The target is a head decoration protein from the Rhizobium/Agrobacterium group, or possibly one domain of it: MTDYKNAGGALQDQARKLQAVTPGSADFPLVAKGLLVLAAGDVTFIPVDNSDTETFTITGLAAGQYIPVITRRVTSATATVAAVIG

The starting design is a 73-residue minibinder: MSEFNRKAAERLLAQLREAKANGENTIEFPADGEDVQVELPGQSPLWLPAGQRIEMSEAFRDRLIKLVEEALQ

Predicted complex (target, then binder):
Amino acid sequence: MTDYKNAGGALQDQARKLQAVTPGSADFPLVAKGLLVLAAGDVTFIPVDNSDTETFTITGLAAGQYIPVITRRVTSATATVAAVIG
Amino acid sequence: MSEFNRKAAERLLAQLREAKANGENTIEFPADGEDVQVELPGQSPLWLPAGQRIEMSEAFRDRLIKLVEEALQ
């Protein structure tokens, strides 16, 4: 049996998962490598290195736009976004 | 060699300081530029989309000013 089958950490490093985001007051179960915009609008989020009160809002996001910020929470959004996990 | 991240950091700092002086928490980079990444001490680089309005909480704005100042020193 090769280490390939049991290298869960290596698979996570290479895996890309998109998880639909419901904005809220809780951190994601797993931090996102970035946010993918699925429908245009605004997003308010908390990057992984920020405190709960240190928000970042981008307005006028377009569908298909990628936010390459490691993110632990989306607090509000008029855009539709997916968390990129891997 | 271009001072790519330094020029972006200086521009960001100037905008953040102006916003703070005016009691505001919003910045916007020009639409005809490129997205910018600013290297910050002790954390992942900050990504700034070109041509989009960026709003920060006051706490983040104030901390970001200090981080960018440190990166420029």

The site combines target strand residues, including F56, T57 and I58, with nearby loops carrying D49, N50, E54 and P68. The binder's third strand pairs with the target backbone, its second strand lies against hydrophobic side chains, and its second helix meets N50, E54 and F56. All structures and binding outcomes here come from computation, not experiment. Each candidate is made from, and compared with, the best design so far, called the parent.

## Candidate 1: position 63

The replacement is R to E at position 63, and predicted binding is greatly reduced. In the parent, R63 on the second helix hydrogen-bonds to target N50 and forms a salt bridge with target E54. The candidate cannot be placed reliably on the target, plausibly because glutamate turns that attraction into repulsion.

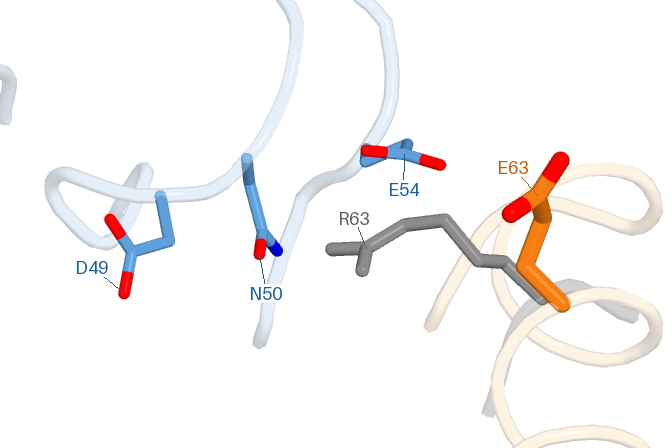
R to E at position 63, overlaid on the parent's pose, with the old side chain gray, the new one orange and target D49, N50 and E54 blue. Throughout, dashed lines are the polar contacts of just the one model drawn; only those that persist from model to model count as bonds in the text.

## Candidate 2: positions 52 and 59

With Q to S at position 52 and A to N at position 59, predicted binding is sharply reduced. The binder's loop residue Q52 rests on target I58 and hydrogen-bonds to Q65 and the G60 backbone, while its helical A59 grazes target T53 and E54. No dependable pose emerges. Serine is probably too short to stand in for glutamine, though either replacement could be responsible.

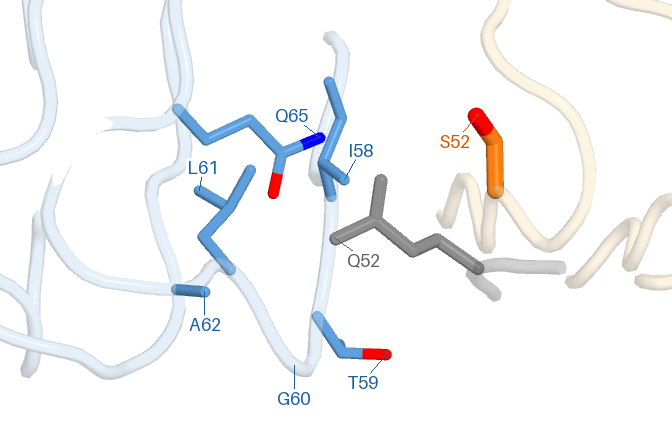
Q to S at position 52, overlaid on the parent's pose near target I58, G60 and Q65.

## Candidate 3: position 48

L to F at position 48 greatly improves predicted binding. Leucine on the second strand only brushes target F56, whereas phenylalanine packs against it, so the larger ring seems to fill spare room. Elsewhere, binder Q43 shifts from target D49 to a hydrogen bond with N50, and binder W47 loses touch with target V69. This candidate becomes the parent.

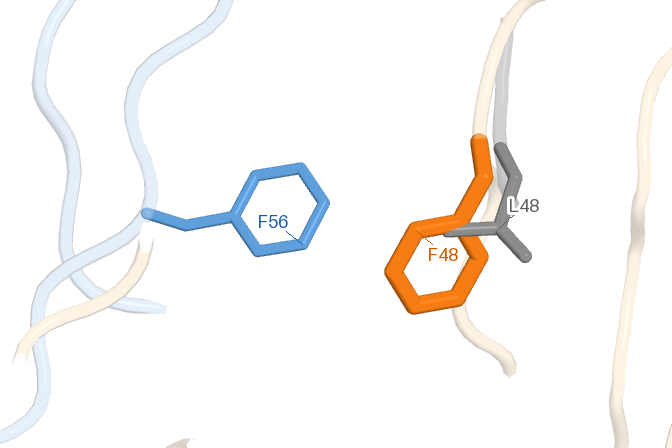
L to F at position 48, beside target F56.

## Candidate 4: position 60

After F to K at position 60, predicted binding is much reduced. The parent's F60 extends from the second helix onto target N50, E54 and F56. Lysine yields no trustworthy complex. Although acidic E54 is close, a flexible charged chain is probably a poor substitute for a flat ring against target F56.

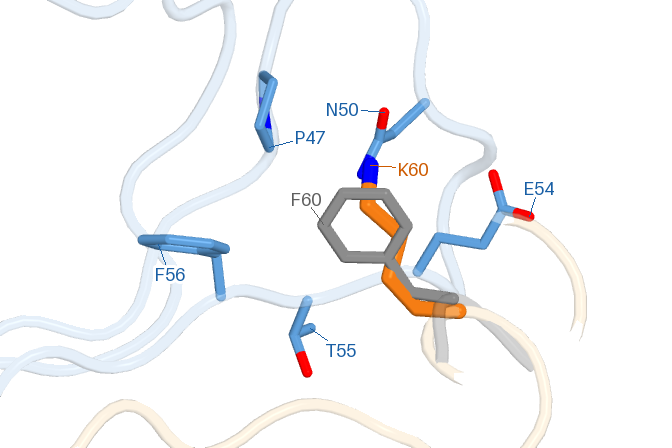
F to K at position 60, overlaid on the parent's pose near target N50, E54 and F56.

## Candidate 5: position 55

E to H at position 55 leaves predicted binding essentially unchanged. Both residues, on the third strand, pair with target T57 through the backbone, an interaction that needs no particular side chain. Histidine adds no contact, and the parent keeps E55.

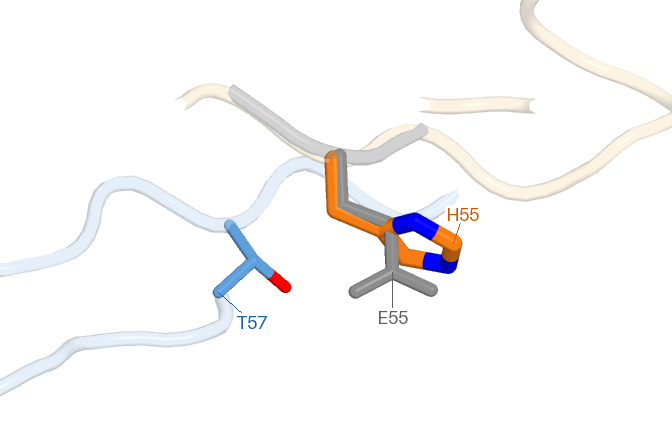
E to H at position 55, beside target T57.

## Candidate 6: positions 52 and 60

This candidate combines Q to L at position 52 with F to I at position 60. Predicted binding is heavily reduced, and the binder's placement becomes uncertain. Leucine cannot supply glutamine's hydrogen bonds to target G60 and Q65, and isoleucine lacks the broad face that phenylalanine presents to target F56. Either loss might suffice.

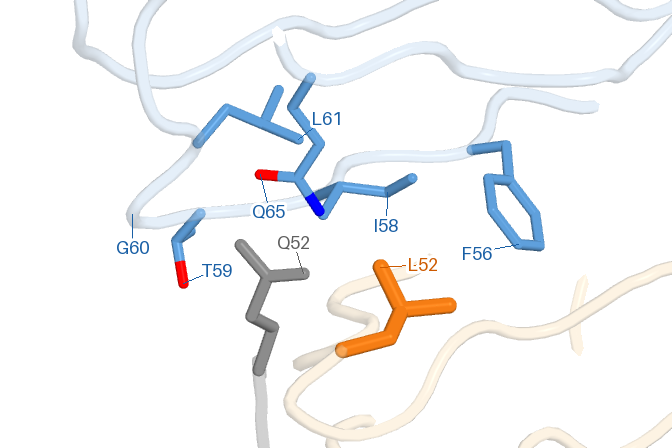
Q to L at position 52, overlaid on the parent's pose near target I58, G60 and Q65.

## Candidate 7: positions 46 and 60

L to S at position 46 and F to Y at position 60 together reduce predicted binding greatly. Serine gives up the second strand's contact with target P47, while tyrosine keeps the packing on N50, E54 and F56. Binder Q43 releases target N50, though binder S44 gains a hydrogen bond to D49 and W47 regains V69. Lost hydrophobic packing is a reasonable suspect, but tyrosine's added hydroxyl may also carry a cost.

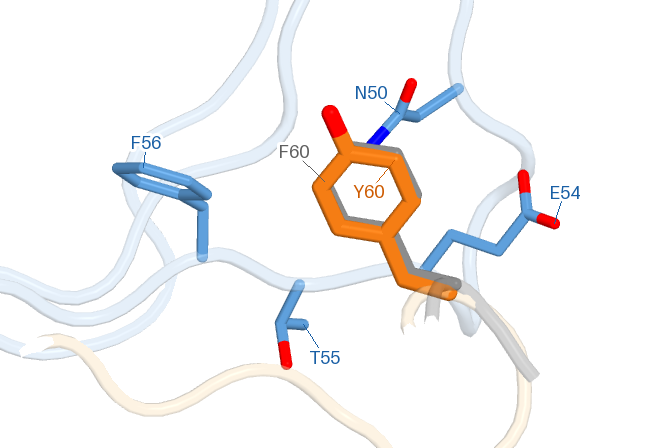
F to Y at position 60, with target N50, E54 and F56.

## Candidate 8: positions 43 and 63

The replacements are Q to S at position 43 and R to H at position 63. Predicted binding is strongly reduced, with no reliable pose. Both original side chains hydrogen-bond to target N50, and both substitutes are shorter. Histidine is also mostly neutral, so it is unlikely to preserve the salt bridge with target E54.

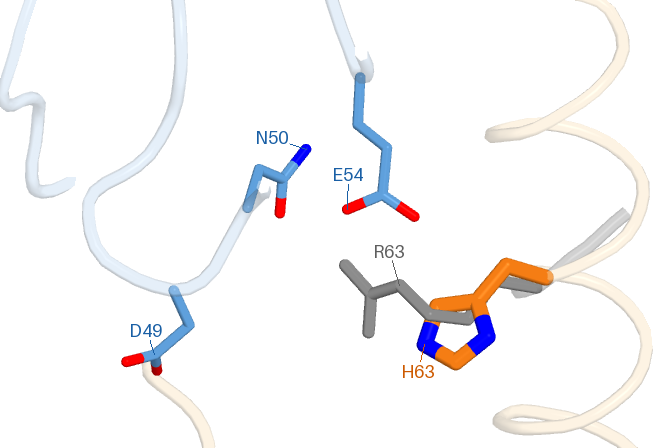
R to H at position 63, overlaid on the parent's pose near target D49, N50 and E54.

## Candidate 9: positions 5 and 59

With N to E at position 5 and A to V at position 59, predicted binding is improved. Position 5, on the first helix, has no lasting target contact before or after. Valine packs against target E54, which alanine only skims. That closer fit may explain the gain, although neither replacement is tested alone. Both pass into the new parent.

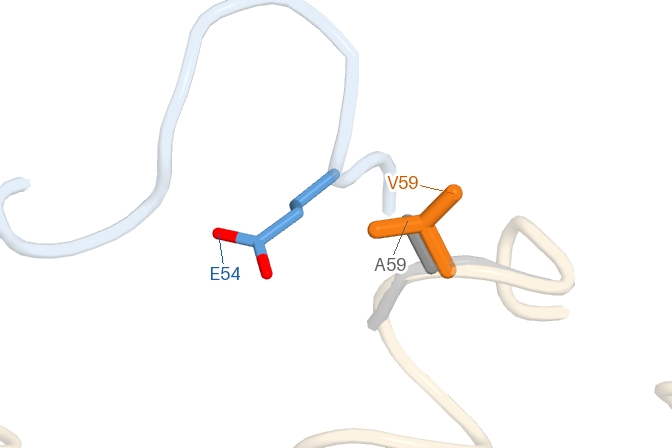
A to V at position 59, beside target E54.

## Candidate 10: position 63

R to M at position 63 greatly reduces predicted binding and leaves the pose unresolved. Methionine is long and flexible but cannot reproduce arginine's polar bonds to target N50 and E54. Since acidic, largely neutral and nonpolar substitutes all accompany large losses, the positive, hydrogen-bonding tip appears to matter.

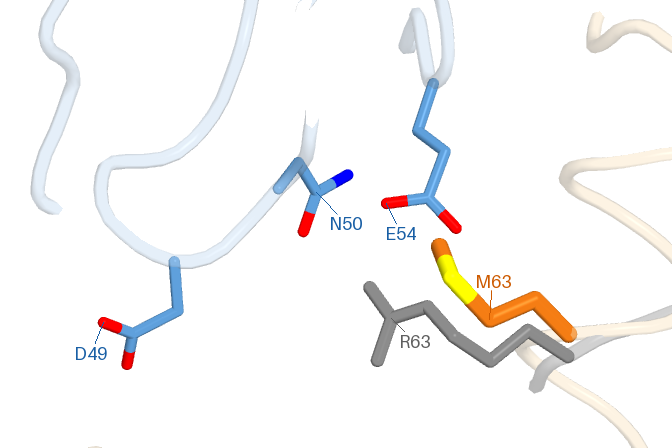
R to M at position 63, overlaid on the parent's pose near target D49, N50 and E54.

## Candidate 11: position 48

Following F to I at position 48, predicted binding is severely reduced. The parent's ring packs on target F56, whereas the candidate has no well-defined placement. Isoleucine and the original leucine both fare far worse than phenylalanine, suggesting that this spot needs aromatic size and shape as well as hydrophobicity.

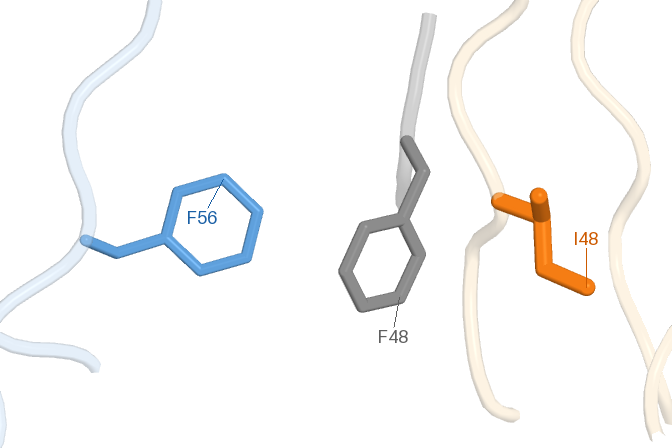
F to I at position 48, overlaid on the parent's pose beside target F56.

## Candidate 12: positions 43 and 52

Q to N at position 43 comes with Q to K at position 52, and predicted binding is reduced. The shorter asparagine loses the hydrogen bond to target N50 and just brushes D49. Lysine packs on target I58 and G60 and still bonds to the G60 backbone, but not to Q65. Binder R53 also loses a hydrogen bond to target T59. Lysine thus seems to do only part of glutamine's job.

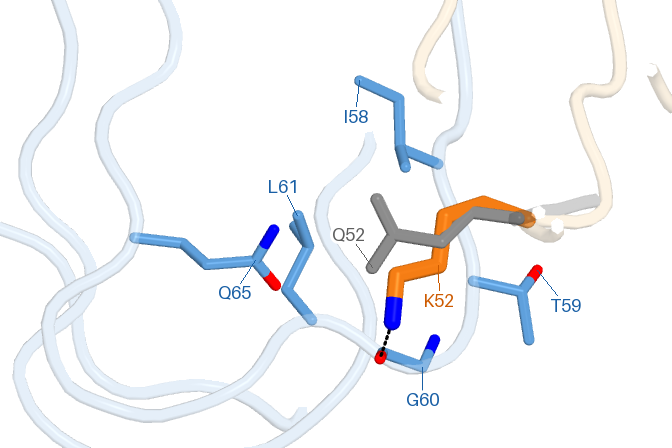
Q to K at position 52, with target I58, T59, G60 and Q65.

## Candidate 13: positions 47 and 60

Predicted binding is reduced by W to F at position 47 combined with F to Y at position 60. On the second strand, the smaller ring keeps target I67 and P68 but loses I58. Tyrosine retains its packing and hydrogen-bonds to target N50, while binder Q43 loses that partner and S44 gains D49. Binder S57 drops a bond to the target T55 backbone, and binder V59 leaves E54. The new polar contacts apparently do not offset the losses.

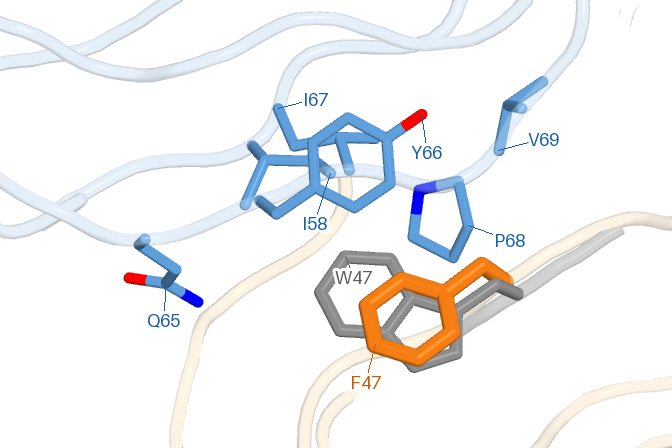
W to F at position 47, with target I58, I67, P68 and V69.

## Candidate 14: position 52

For Q to Y at position 52, predicted binding is markedly reduced, and no credible pose is found. Tyrosine can hydrogen-bond, but its rigid ring probably cannot rest on target I58 while reaching G60 and Q65. Glutamine's slender chain and amide tip appear to suit this spot better than any substitute tried.

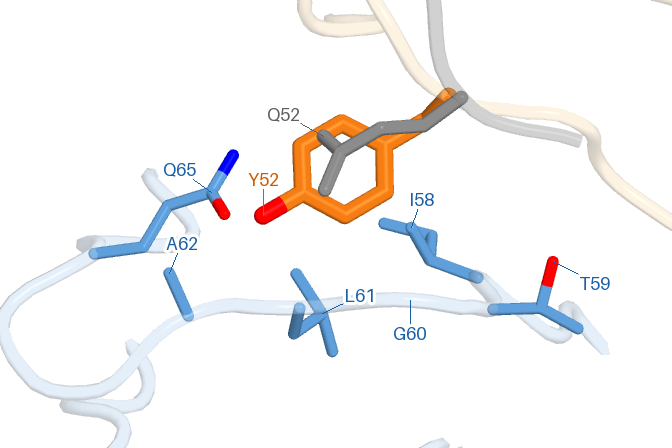
Q to Y at position 52, overlaid on the parent's pose near target I58, G60 and Q65.

## Candidate 15: positions 9 and 55

A to H at position 9 and E to I at position 55 improve predicted binding. Position 9, on the first helix, makes no steady target contact either way. Isoleucine keeps the backbone pairing with target T57 and adds side-chain packing there, which histidine did not. Its branched shape also suits a strand, making it the likelier, though unproven, contributor. Binder Q43 moves from target N50 to D49, S44 bonds to D49, and W47 trades I58 for V69. This candidate becomes the parent.

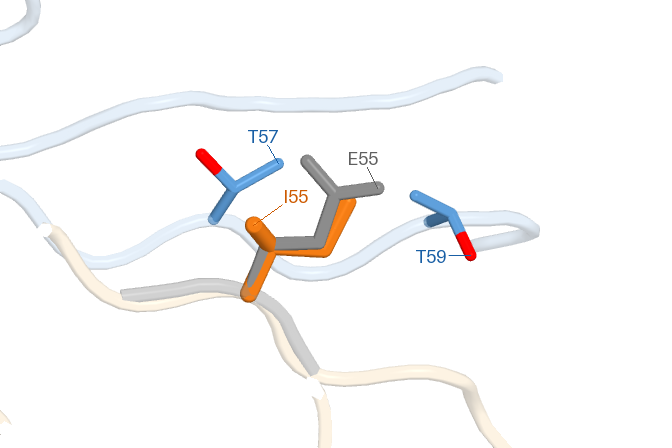
E to I at position 55, with target T57 and T59.

## Candidate 16: position 57

With S to E at position 57, predicted binding is reduced. This loop serine hydrogen-bonds to the backbone of target T53 and T55. Glutamate packs on target E54 and T55 and bonds to T55, but loses the close backbone network and brings like charges together, both plausible costs. Binder Q43 returns from target D49 to N50, and W47 regains I58.

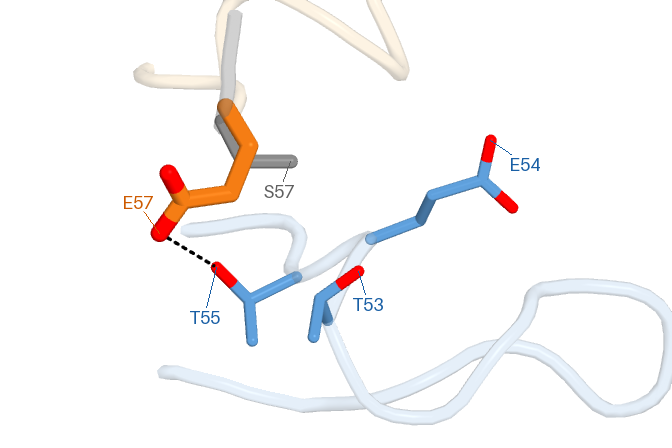
S to E at position 57, with target T53, E54 and T55.

## Candidate 17: positions 43 and 47

Q to F at position 43 and W to L at position 47 greatly reduce predicted binding. Phenylalanine packs on target D49 as glutamine does, but leucine touches only P68, giving up I67 and V69. Binder R63 loses its hydrogen bond to target N50, while binder I54 and M56 gain packing on target I58 and F56, respectively. Poorer coverage of tryptophan's hydrophobic patch may explain the loss, though position 43 could share in it.

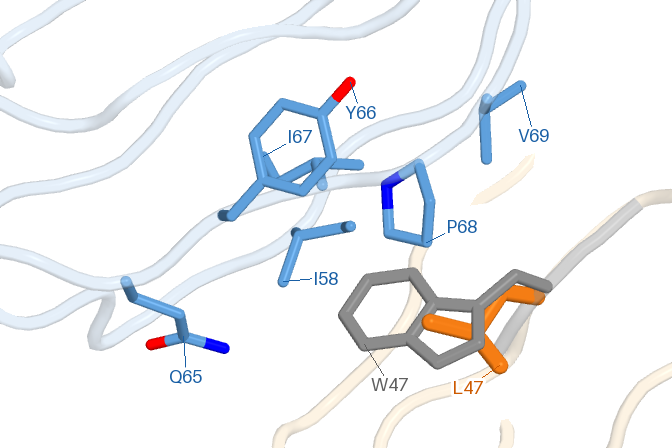
W to L at position 47, with target I67, P68 and V69.

## What the target asks of a binder

The best design is candidate 15, which carries E5, H9, F48, I55 and V59. Its interface is modelled with confidence, and its predicted binding is greatly improved over the start.

Final sequence: MSEFERKAHERLLAQLREAKANGENTIEFPADGEDVQVELPGQSPLWFPAGQRIIMSEVFRDRLIKLVEEALQ

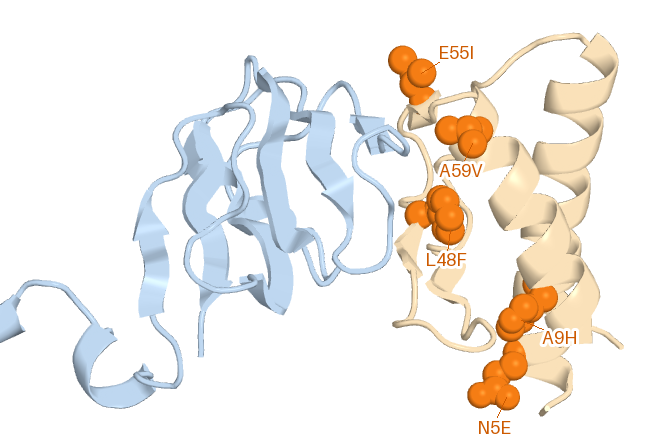
The final complex, with the target pale blue, the binder pale orange and side chains that differ from the start as orange spheres.

The predictions favor phenylalanines at binder positions 48 and 60 against target F56, arginine at 63 for N50 and E54, and glutamine at 52 for G60 and Q65. They also favor a small serine at 57, bonding to the target backbone beside the paired strands. On evidence from paired replacements only, they prefer tryptophan at 47 over target I67, P68 and V69, leucine at 46 against P47, and branched hydrophobic residues at 55 and 59 against T57 and E54.

They disfavor shrinking the aromatic side chains, placing acids near target E54, and exchanging the polar groups at binder positions 52 and 63 for nonpolar or bulky ring substitutes.